# Changes to a minibinder against a Methanohalobium evestigatum Mrr protein

The target is the restriction endonuclease type IV Mrr domain-containing protein of Methanohalobium evestigatum.

Target sequence: MNITHQNFESMLWKELLQEVENYYKNRGYHVQRIPGIDTGADLLATLEGVEKVSIKICSREFASVSTVHEVSSAKIYYRCDRAEIINTEPFSKEVELLADVIDVKLINRNELGNIVEKY

Starting binder: NEEEEKEEKKRREKTKLKIIGNMFLVLLILVKKGVKLPKEVIDELEKYYKKKPEKIKKEIEEEGFSKEAKAMVEFYEKEIKKTFEELRKQ

The predicted pose of the binder on its target:
């Protein structure tokens, strides 16, 4: 069932999106979901007086070199202070190199677990 | 009403042009940093720069963008190509 398969993957992405949103909200950020416009980010997280962050969410696929570029473009579009990608899969050496060059922070979902309280 | 529709169309046009322009600005930042990138990284970026503007152009054609907007997209595509040539020289 092609439609069922697409719905399942969309649900997994939405779950990660919600988890990341909750993570930032728990740290005092105001979080906005970015609807309908392909600017390169999925969330904006703002901590008033401190920083604004553009965030790209990737699940069940490798973040690519273009993903790094996209979220950096979104940083400029939304006038953010920094950009990051949160992904469930490992980052390649190529992605790590580009992210370092253009200052995009790479976070595995497992690293969020290290910050969230145990249990 | 007609005035609201015209204003919304202008906003959508401006947004799509900003997306392409911001893609280009990030590319210029890469060139300015002067870091030598592996060929594989540059090749992947170039594929992205073909695909994303083509998608935006298709959306523009469907909405009937102004002659000026079409010219701006073509300008960006030309400048992006030149910038990749520069990036590969590093």
């Amino acid at each position: 069932m092609n439609i069922t398969h697409q719905n399942f993957e969309s649900m997994l992405w939405k779950e990660l999106l919600q988890e990341v949103e909750n993570y930032y909200k728990n740290r005092g950020y105001h979080v906005q979901r970015i609807p309908g416009i392909d600017t390169g980010a999925d969330l904006l997280a703002t901590l008033e007086g401190v920083e604004k962050v553009s965030i790209k969410i990737c699940s069940r696929e490798f973040a690519s070199v273009s993903t790094v570029h996209e979220v950096s473009s979104a940083k400029i579009y939304y006038r953010c202070d920094r950009a990051e990608i949160i992904n469930t899969e490992p980052f390649s050496k190529e992605v790590e190199l580009l992210a370092d060059v253009i200052d995009v922070k790479l976070i595995n979902r497992n690293e969020l677990g290290n910050i969230v309280e145990k249990y | 009403n007609e005035e609201e529709e015209k204003e919304e169309k202008k906003r959508r046009e401006k947004t799509k042009l900003k997306i392409i322009g911001n893609m280009f600005l990030v590319l210029l930042i890469l060139v300015k940093k002067g870091v030598k990138l592996p060929k594989e990284v540059i090749d992947e970026l170039e594929k992205y720069y073909k695909k994303k503007p083509e998608k935006i152009k298709k959306e523009i054609e469907e909405e009937g963008f102004s002659k000026e907007a079409k010219a701006m997209v073509e300008f960006y595509e030309k400048e992006i190509k030149k910038t990749f040539e520069e990036l590969r020289k590093q």

All structures and outcomes here are computed predictions, with nothing measured in the laboratory.

## Lys52→Glu

Lys52→Glu is flagged for a large predicted loss of affinity. Lys52, in the binder's second helix, forms a salt bridge with target Asp38 and hydrogen-bonds to its backbone. Glutamate probably replaces attraction with repulsion, although the variant cannot be reliably placed on the target.

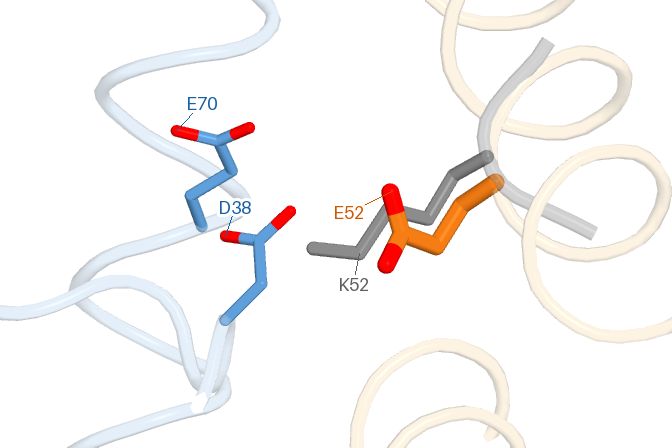
Lys52→Glu overlaid on the earlier pose near Asp38 and Glu70, with the old side chain gray, the new one orange and target residues blue. Only one of the repeated predictions is pictured each time, with dashes for its possible hydrogen bonds; some don't hold up in repeat predictions, and the text doesn't count them.

## Glu44→Arg/Tyr49→Arg

The computed call on Glu44→Arg/Tyr49→Arg is strongly unfavorable. In the second helix, Glu44 rests against target Val65, while Tyr49 touches and hydrogen-bonds to target His69. No dependable complex emerges. Losing the aromatic partner of His69 may matter, but the two changes cannot be separated.

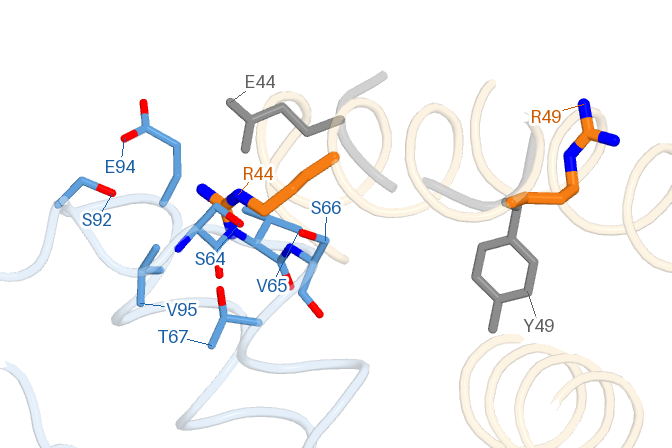
Glu44→Arg/Tyr49→Arg overlaid on the earlier pose near target Val65, Ser66 and Glu94.

## Lys52→His

Lys52→His is predicted to weaken binding greatly, leaving the binder's position uncertain. Histidine is shorter than lysine and mostly uncharged, so reaching target Asp38 probably takes a long, positive side chain.

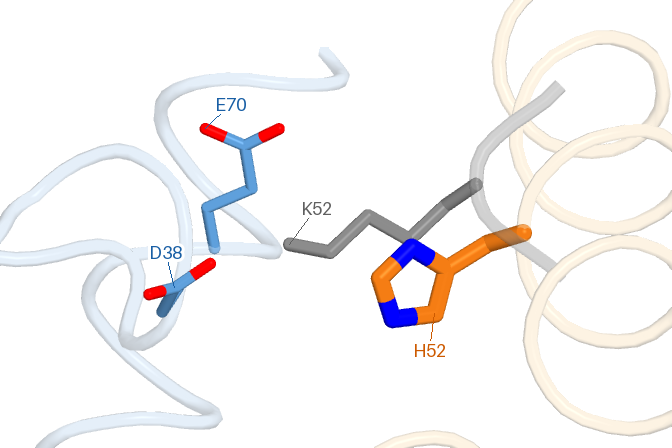
Lys52→His with target Asp38 and Glu70.

## Glu40→Lys

Of the starting design and the Glu40→Lys variant, the better predicted binder is the variant. Glu40, early in the second helix, has no lasting target contact. Lysine lies against target Glu94 and forms a salt bridge with it, apparently outweighing the lost contacts of binder Met23 with target His69 and binder Val41 with target Val65. The change is carried forward.

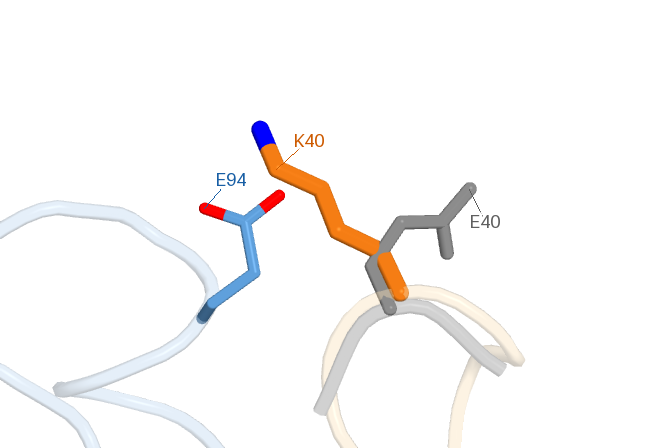
Glu40→Lys with target Glu94.

## Leu37→Phe/Leu45→Phe

Leu37→Phe/Leu45→Phe is flagged for a large predicted drop in affinity. Leu37, in a binder loop, meets target Leu97, and second-helix Leu45 covers target Val65, His69 and Leu98. One or both rings may be too bulky for this largely hydrophobic patch, but there is no reliable model to confirm it.

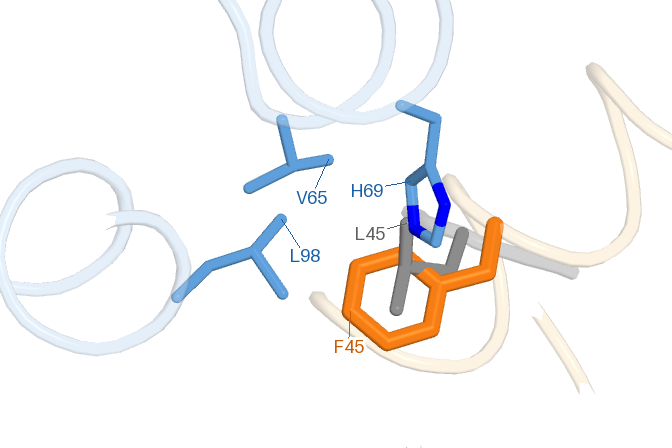
Leu45→Phe with target Val65, His69 and Leu98.

## Thr15→Phe/Lys33→Phe

For Thr15→Phe/Lys33→Phe, the computed verdict is strongly unfavorable. In the first helix, Thr15 only grazes target Ile37 and Tyr77, while Lys33 lies on target Val101 and pairs with target Asp103. Phenylalanine cannot keep that salt bridge, and either ring could crowd the interface. The variant's placement is too uncertain to tell.

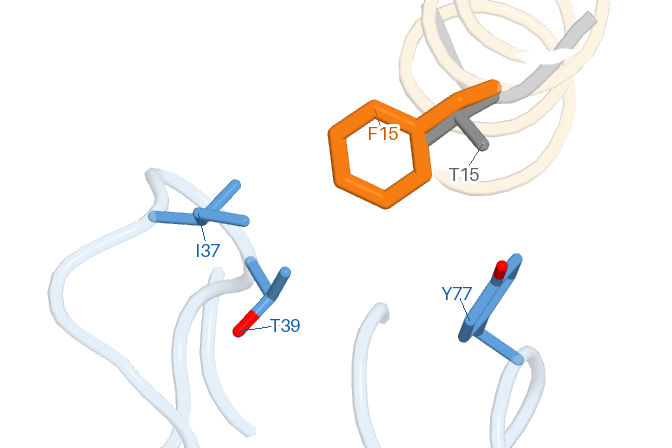
Thr15→Phe with target Ile37, Thr39 and Tyr77.

## Thr15→Ile/Tyr48→Phe

Thr15→Ile/Tyr48→Phe is expected to strengthen binding. Ile15 settles against target Ile37 and Tyr77, which threonine only brushes, and second-helix Phe48 keeps tyrosine's contacts with target Ser66 and Glu70. Elsewhere, binder Met23 gains a backbone hydrogen bond to target Ser73, binder Leu27 reaches target His69, and binder Lys52 pairs with target Glu70. Better nonpolar packing may contribute, though neither change is tested alone. Both are kept.

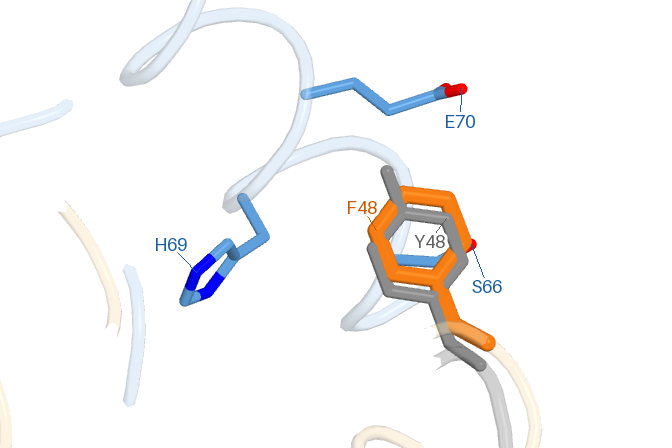
Tyr48→Phe with target Ser66, His69 and Glu70.

## Val26→Leu/Glu44→Asp

Between the best design so far and the Val26→Leu/Glu44→Asp variant, the prediction prefers the former. First-helix Val26 sits against target His69, Ser72 and Ser73, and leucine also reaches Ile76. Asp44 still touches target Val65. Binder Lys33 gains a hydrogen bond to the target Val101 backbone, but the Met23–Ser73, Leu27–His69 and Lys40–Glu94 links from binder to target are lost. The larger leucine may shift the binder.

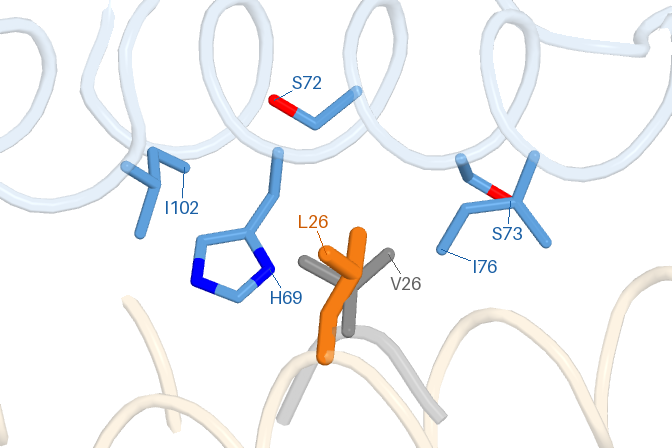
Val26→Leu with target His69, Ser72, Ser73 and Ile76.

## Val26→Ile/Leu37→Ala

Val26→Ile/Leu37→Ala is flagged for a severe predicted loss of affinity, with no trustworthy binding geometry. Isoleucine adds bulk where valine meets target His69, Ser72 and Ser73, and alanine trims a loop residue that lightly touches target Leu97 and Val101. Crowding, lost packing or both could be responsible.

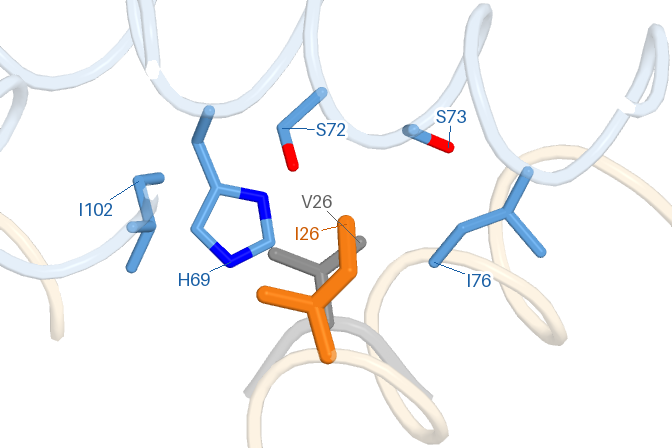
Val26→Ile with target His69, Ser72, Ser73 and Ile76.

## Lys40→Tyr/Val41→Lys

The computed call on Lys40→Tyr/Val41→Lys is heavily unfavorable. Both original residues contact target Glu94, and tyrosine cannot reproduce the salt bridge of Lys40. Moving the positive charge one position along does not appear to compensate, and the complex is no longer reliably modelled.

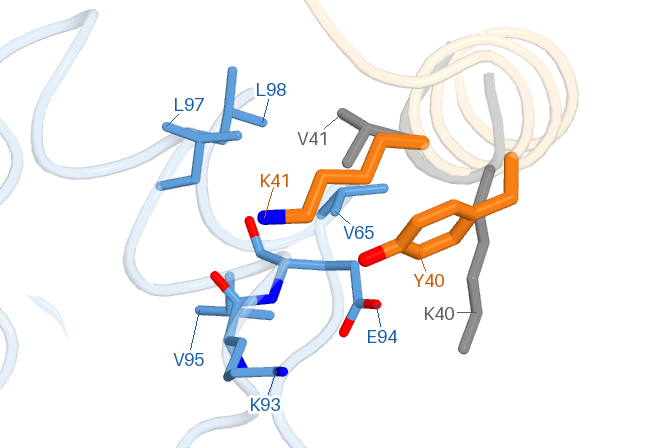
Lys40→Tyr/Val41→Lys overlaid on the earlier pose near target Val65, Glu94, Leu97 and Leu98.

## Asn22→Leu/Leu25→Phe

Asn22→Leu/Leu25→Phe is predicted to weaken binding sharply. Both first-helix residues originally lean on target Ile76. Although that residue is hydrophobic, there may be too little room for larger nonpolar partners. The variant yields no credible arrangement in which to check this.

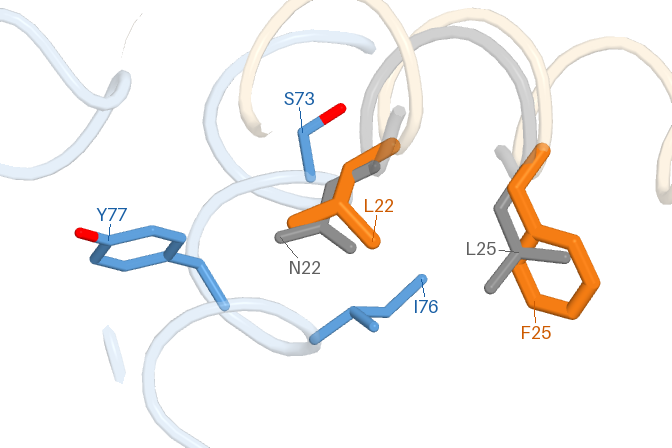
Asn22→Leu/Leu25→Phe with target Ser73, Ile76 and Tyr77.

## Leu25→Gln/Leu30→Ile

Of the best design so far and the Leu25→Gln/Leu30→Ile variant, the stronger predicted binder is the variant. Gln25 stays against target Ile76, and first-helix Ile30 against target Leu98 and Ile102. Binder Phe48 gains contact with target His69 as binder Leu27 loses it. These small shifts do not clearly explain the gain. Both changes are carried forward.

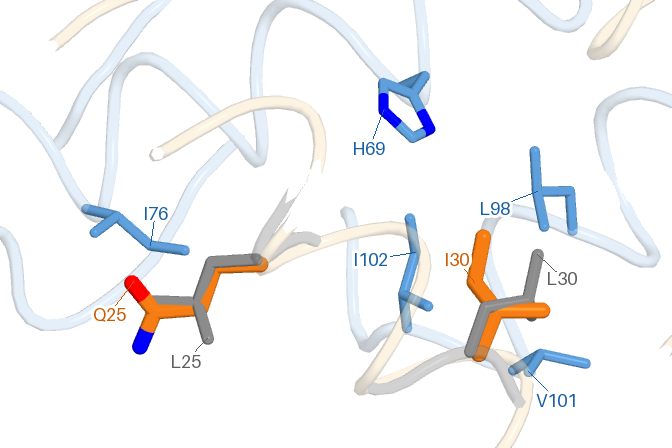
Leu25→Gln/Leu30→Ile with target Ile76, Leu98, Val101 and Ile102.

## Ile19→Gln/Lys40→Arg

Ile19→Gln/Lys40→Arg is flagged for a predicted loss of affinity. First-helix Ile19 touches target Thr39 and Tyr77, whereas glutamine turns to target Asp38 and hydrogen-bonds to its backbone. Binder Lys52 loses its own bond to that backbone, suggesting competition. Arg40 keeps the salt bridge to target Glu94 but not the packing, and binder Met23 trades its bond to target Ser73 for packing against His69.

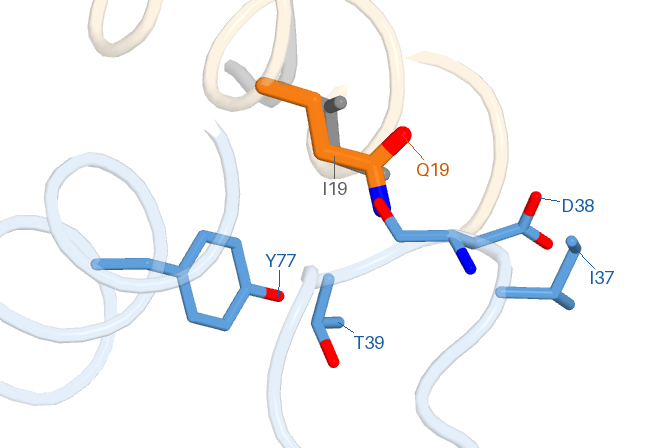
Ile19→Gln with target Ile37, Asp38, Thr39 and Tyr77.

## Gln25→Met/Lys52→His

The modelled effect of Gln25→Met/Lys52→His on binding is judged unfavorable. Methionine preserves the contact with target Ile76, but histidine gives up lysine's hold on target Asp38 and Glu70. Binder Phe48 also leaves target His69. Since Lys52→His alone is unfavorable in the starting design, it is the likelier cause.

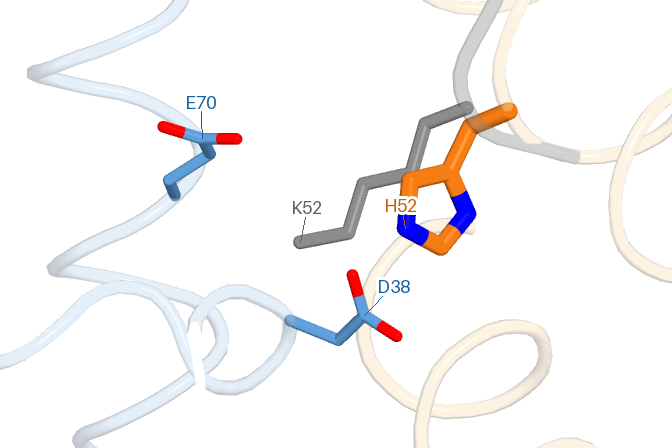
Lys52→His with target Asp38 and Glu70.

## Met23→Arg/Lys55→Glu

Met23→Arg/Lys55→Glu is expected to leave binding about as it is. First-helix Arg23 retains the backbone hydrogen bonds to target His69 and Ser73 and adds a salt bridge to Glu70. In the second helix, Glu55 loses lysine's salt bridge to target Asp38, and Lys52 loses contacts with Asp38 and Glu70. Gains and losses may cancel, and the pair is not kept.

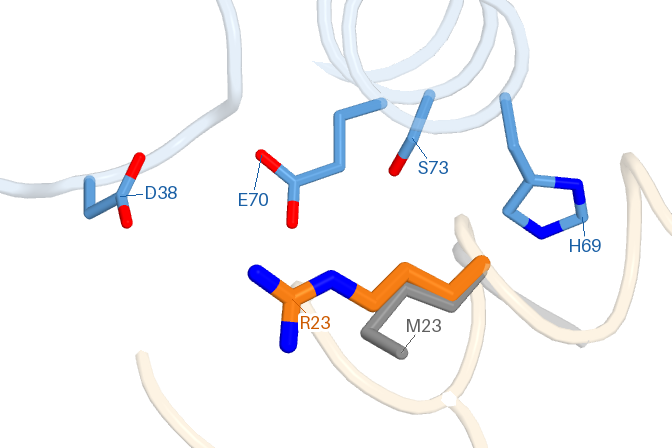
Met23→Arg with target Asp38, His69, Glu70 and Ser73.

## Lys18→Arg/Val26→Thr

Of the best design so far and the Lys18→Arg/Val26→Thr variant, neither is predicted to bind clearly better. First-helix Arg18 stays on target Tyr77 and hydrogen-bonds to its backbone, but approaches the like-charged target Arg79. Thr26, similar in size to valine, keeps target His69, leaves Ser72 and hydrogen-bonds to Ser73, while binder Met23 loses its bond there. The trade appears even, and neither change is retained.

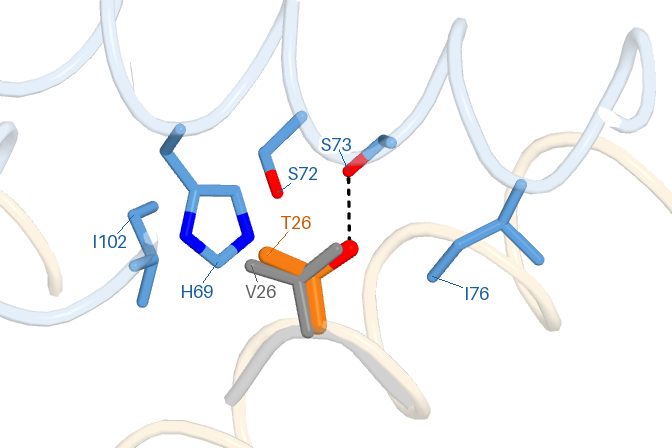
Val26→Thr with target His69, Ser72, Ser73 and Ile76.

## Lys40→Leu/Lys55→Met

The flag on Lys40→Leu/Lys55→Met is a predicted fall in affinity. Leu40 still touches target Glu94 but cannot pair with its charge. Met55 gives up the salt bridge to target Asp38, and binder Lys52 stops packing there. Removing positive charge opposite both acidic sites plausibly accounts for the decline.

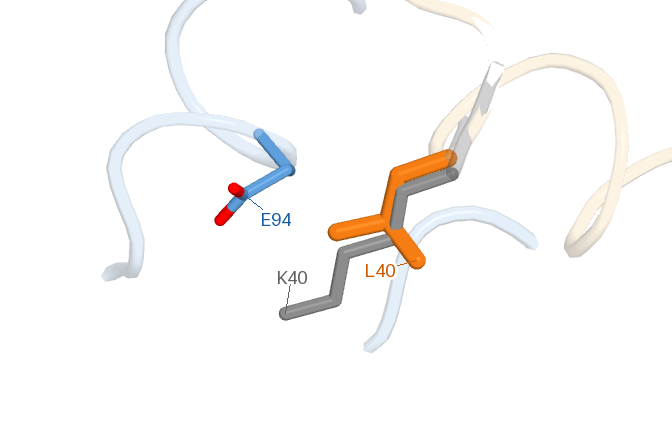
Lys40→Leu with target Glu94.

## Lys9→Arg/Asn22→Ala

The computed call on Lys9→Arg/Asn22→Ala is favorable. Position 9, in the first helix, makes no persistent target contact with either residue. Asn22 touches only target Ile76, whereas alanine nestles among Ser73, Ile76 and Tyr77, although binder Met23 loses its bond to Ser73. The small side chain may let the helices sit closer, but its effect is not isolated. Both changes are kept.

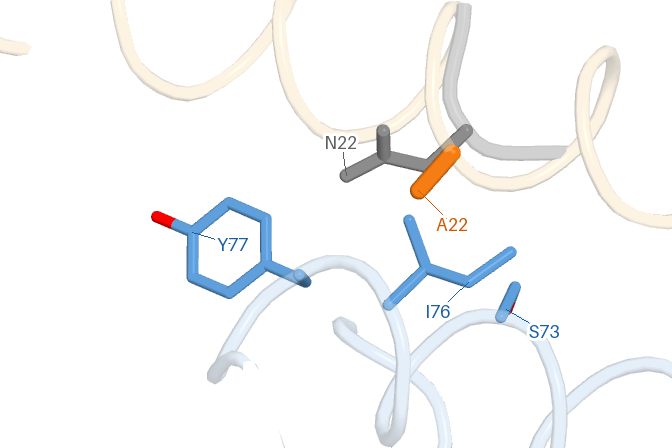
Asn22→Ala with target Ser73, Ile76 and Tyr77.

## Lys18→Val

Lys18→Val is predicted to weaken binding. Valine still touches target Tyr77, but binder Ala22 no longer does. A long, flexible side chain, as in lysine or arginine, may lie along the ring better than a short, branched one. The change is not kept.

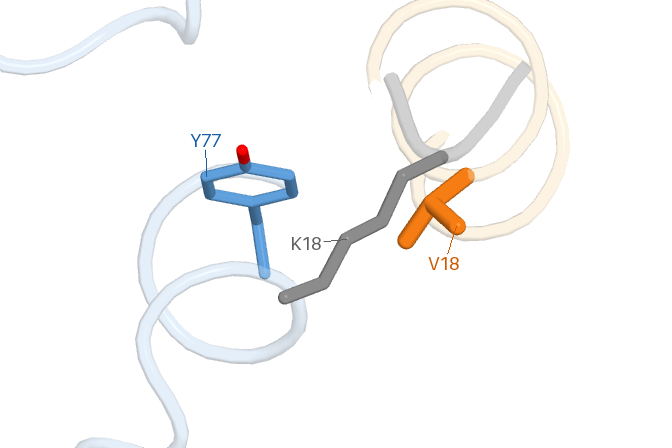
Lys18→Val with target Tyr77.

## The final design and what the target favors

The best design overall carries Lys9→Arg/Thr15→Ile/Asn22→Ala/Leu25→Gln/Leu30→Ile/Glu40→Lys/Tyr48→Phe. It is predicted to bind far better than the starting design, with a confidently modelled interface.

Final binder: NEEEEKEERKRREKIKLKIIGAMFQVLLIIVKKGVKLPKKVIDELEKFYKKKPEKIKKEIEEEGFSKEAKAMVEFYEKEIKKTFEELRKQ

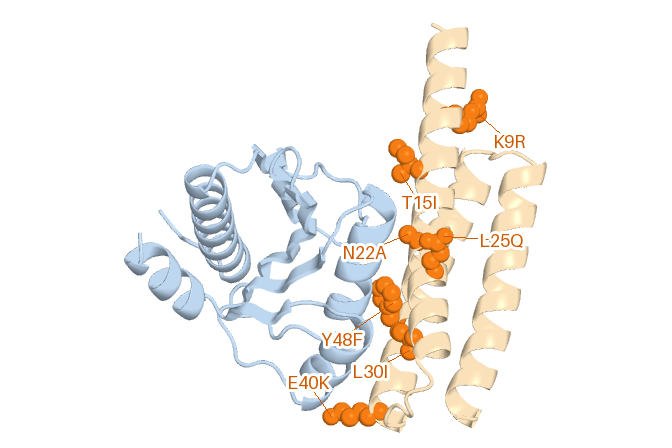
The whole final complex, with the target pale blue, the binder pale orange and side chains that differ from the start as orange spheres.

The predictions favor compact side chains where the binder's first helix crosses target His69 to Tyr77, notably Ala22 and Val26. Binder Ile15, Ile19 and the long Lys18 cover target Ile37, Thr39 and Tyr77, while binder Gln25 suffices beside target Ile76. Aliphatic binder residues Ile30, Val35, Leu37, Val41 and Leu45 line the patch formed by target Val65, Leu97, Leu98, Val101 and Ile102. Binder Phe48 and Tyr49 supply rings for target His69, with Tyr49 adding a hydrogen bond.

The clearest predicted preference, supported by single changes, is for positive charge opposite the acidic sites: binder Lys40 at target Glu94, and binder Lys52 at target Asp38 and Glu70. The predictions argue against removing these charges without replacement or putting valine at binder position 18. They also disfavor extra bulk at binder positions 22 and 26 and phenylalanine at 15, 25, 33, 37 or 45, although that evidence comes only from paired changes.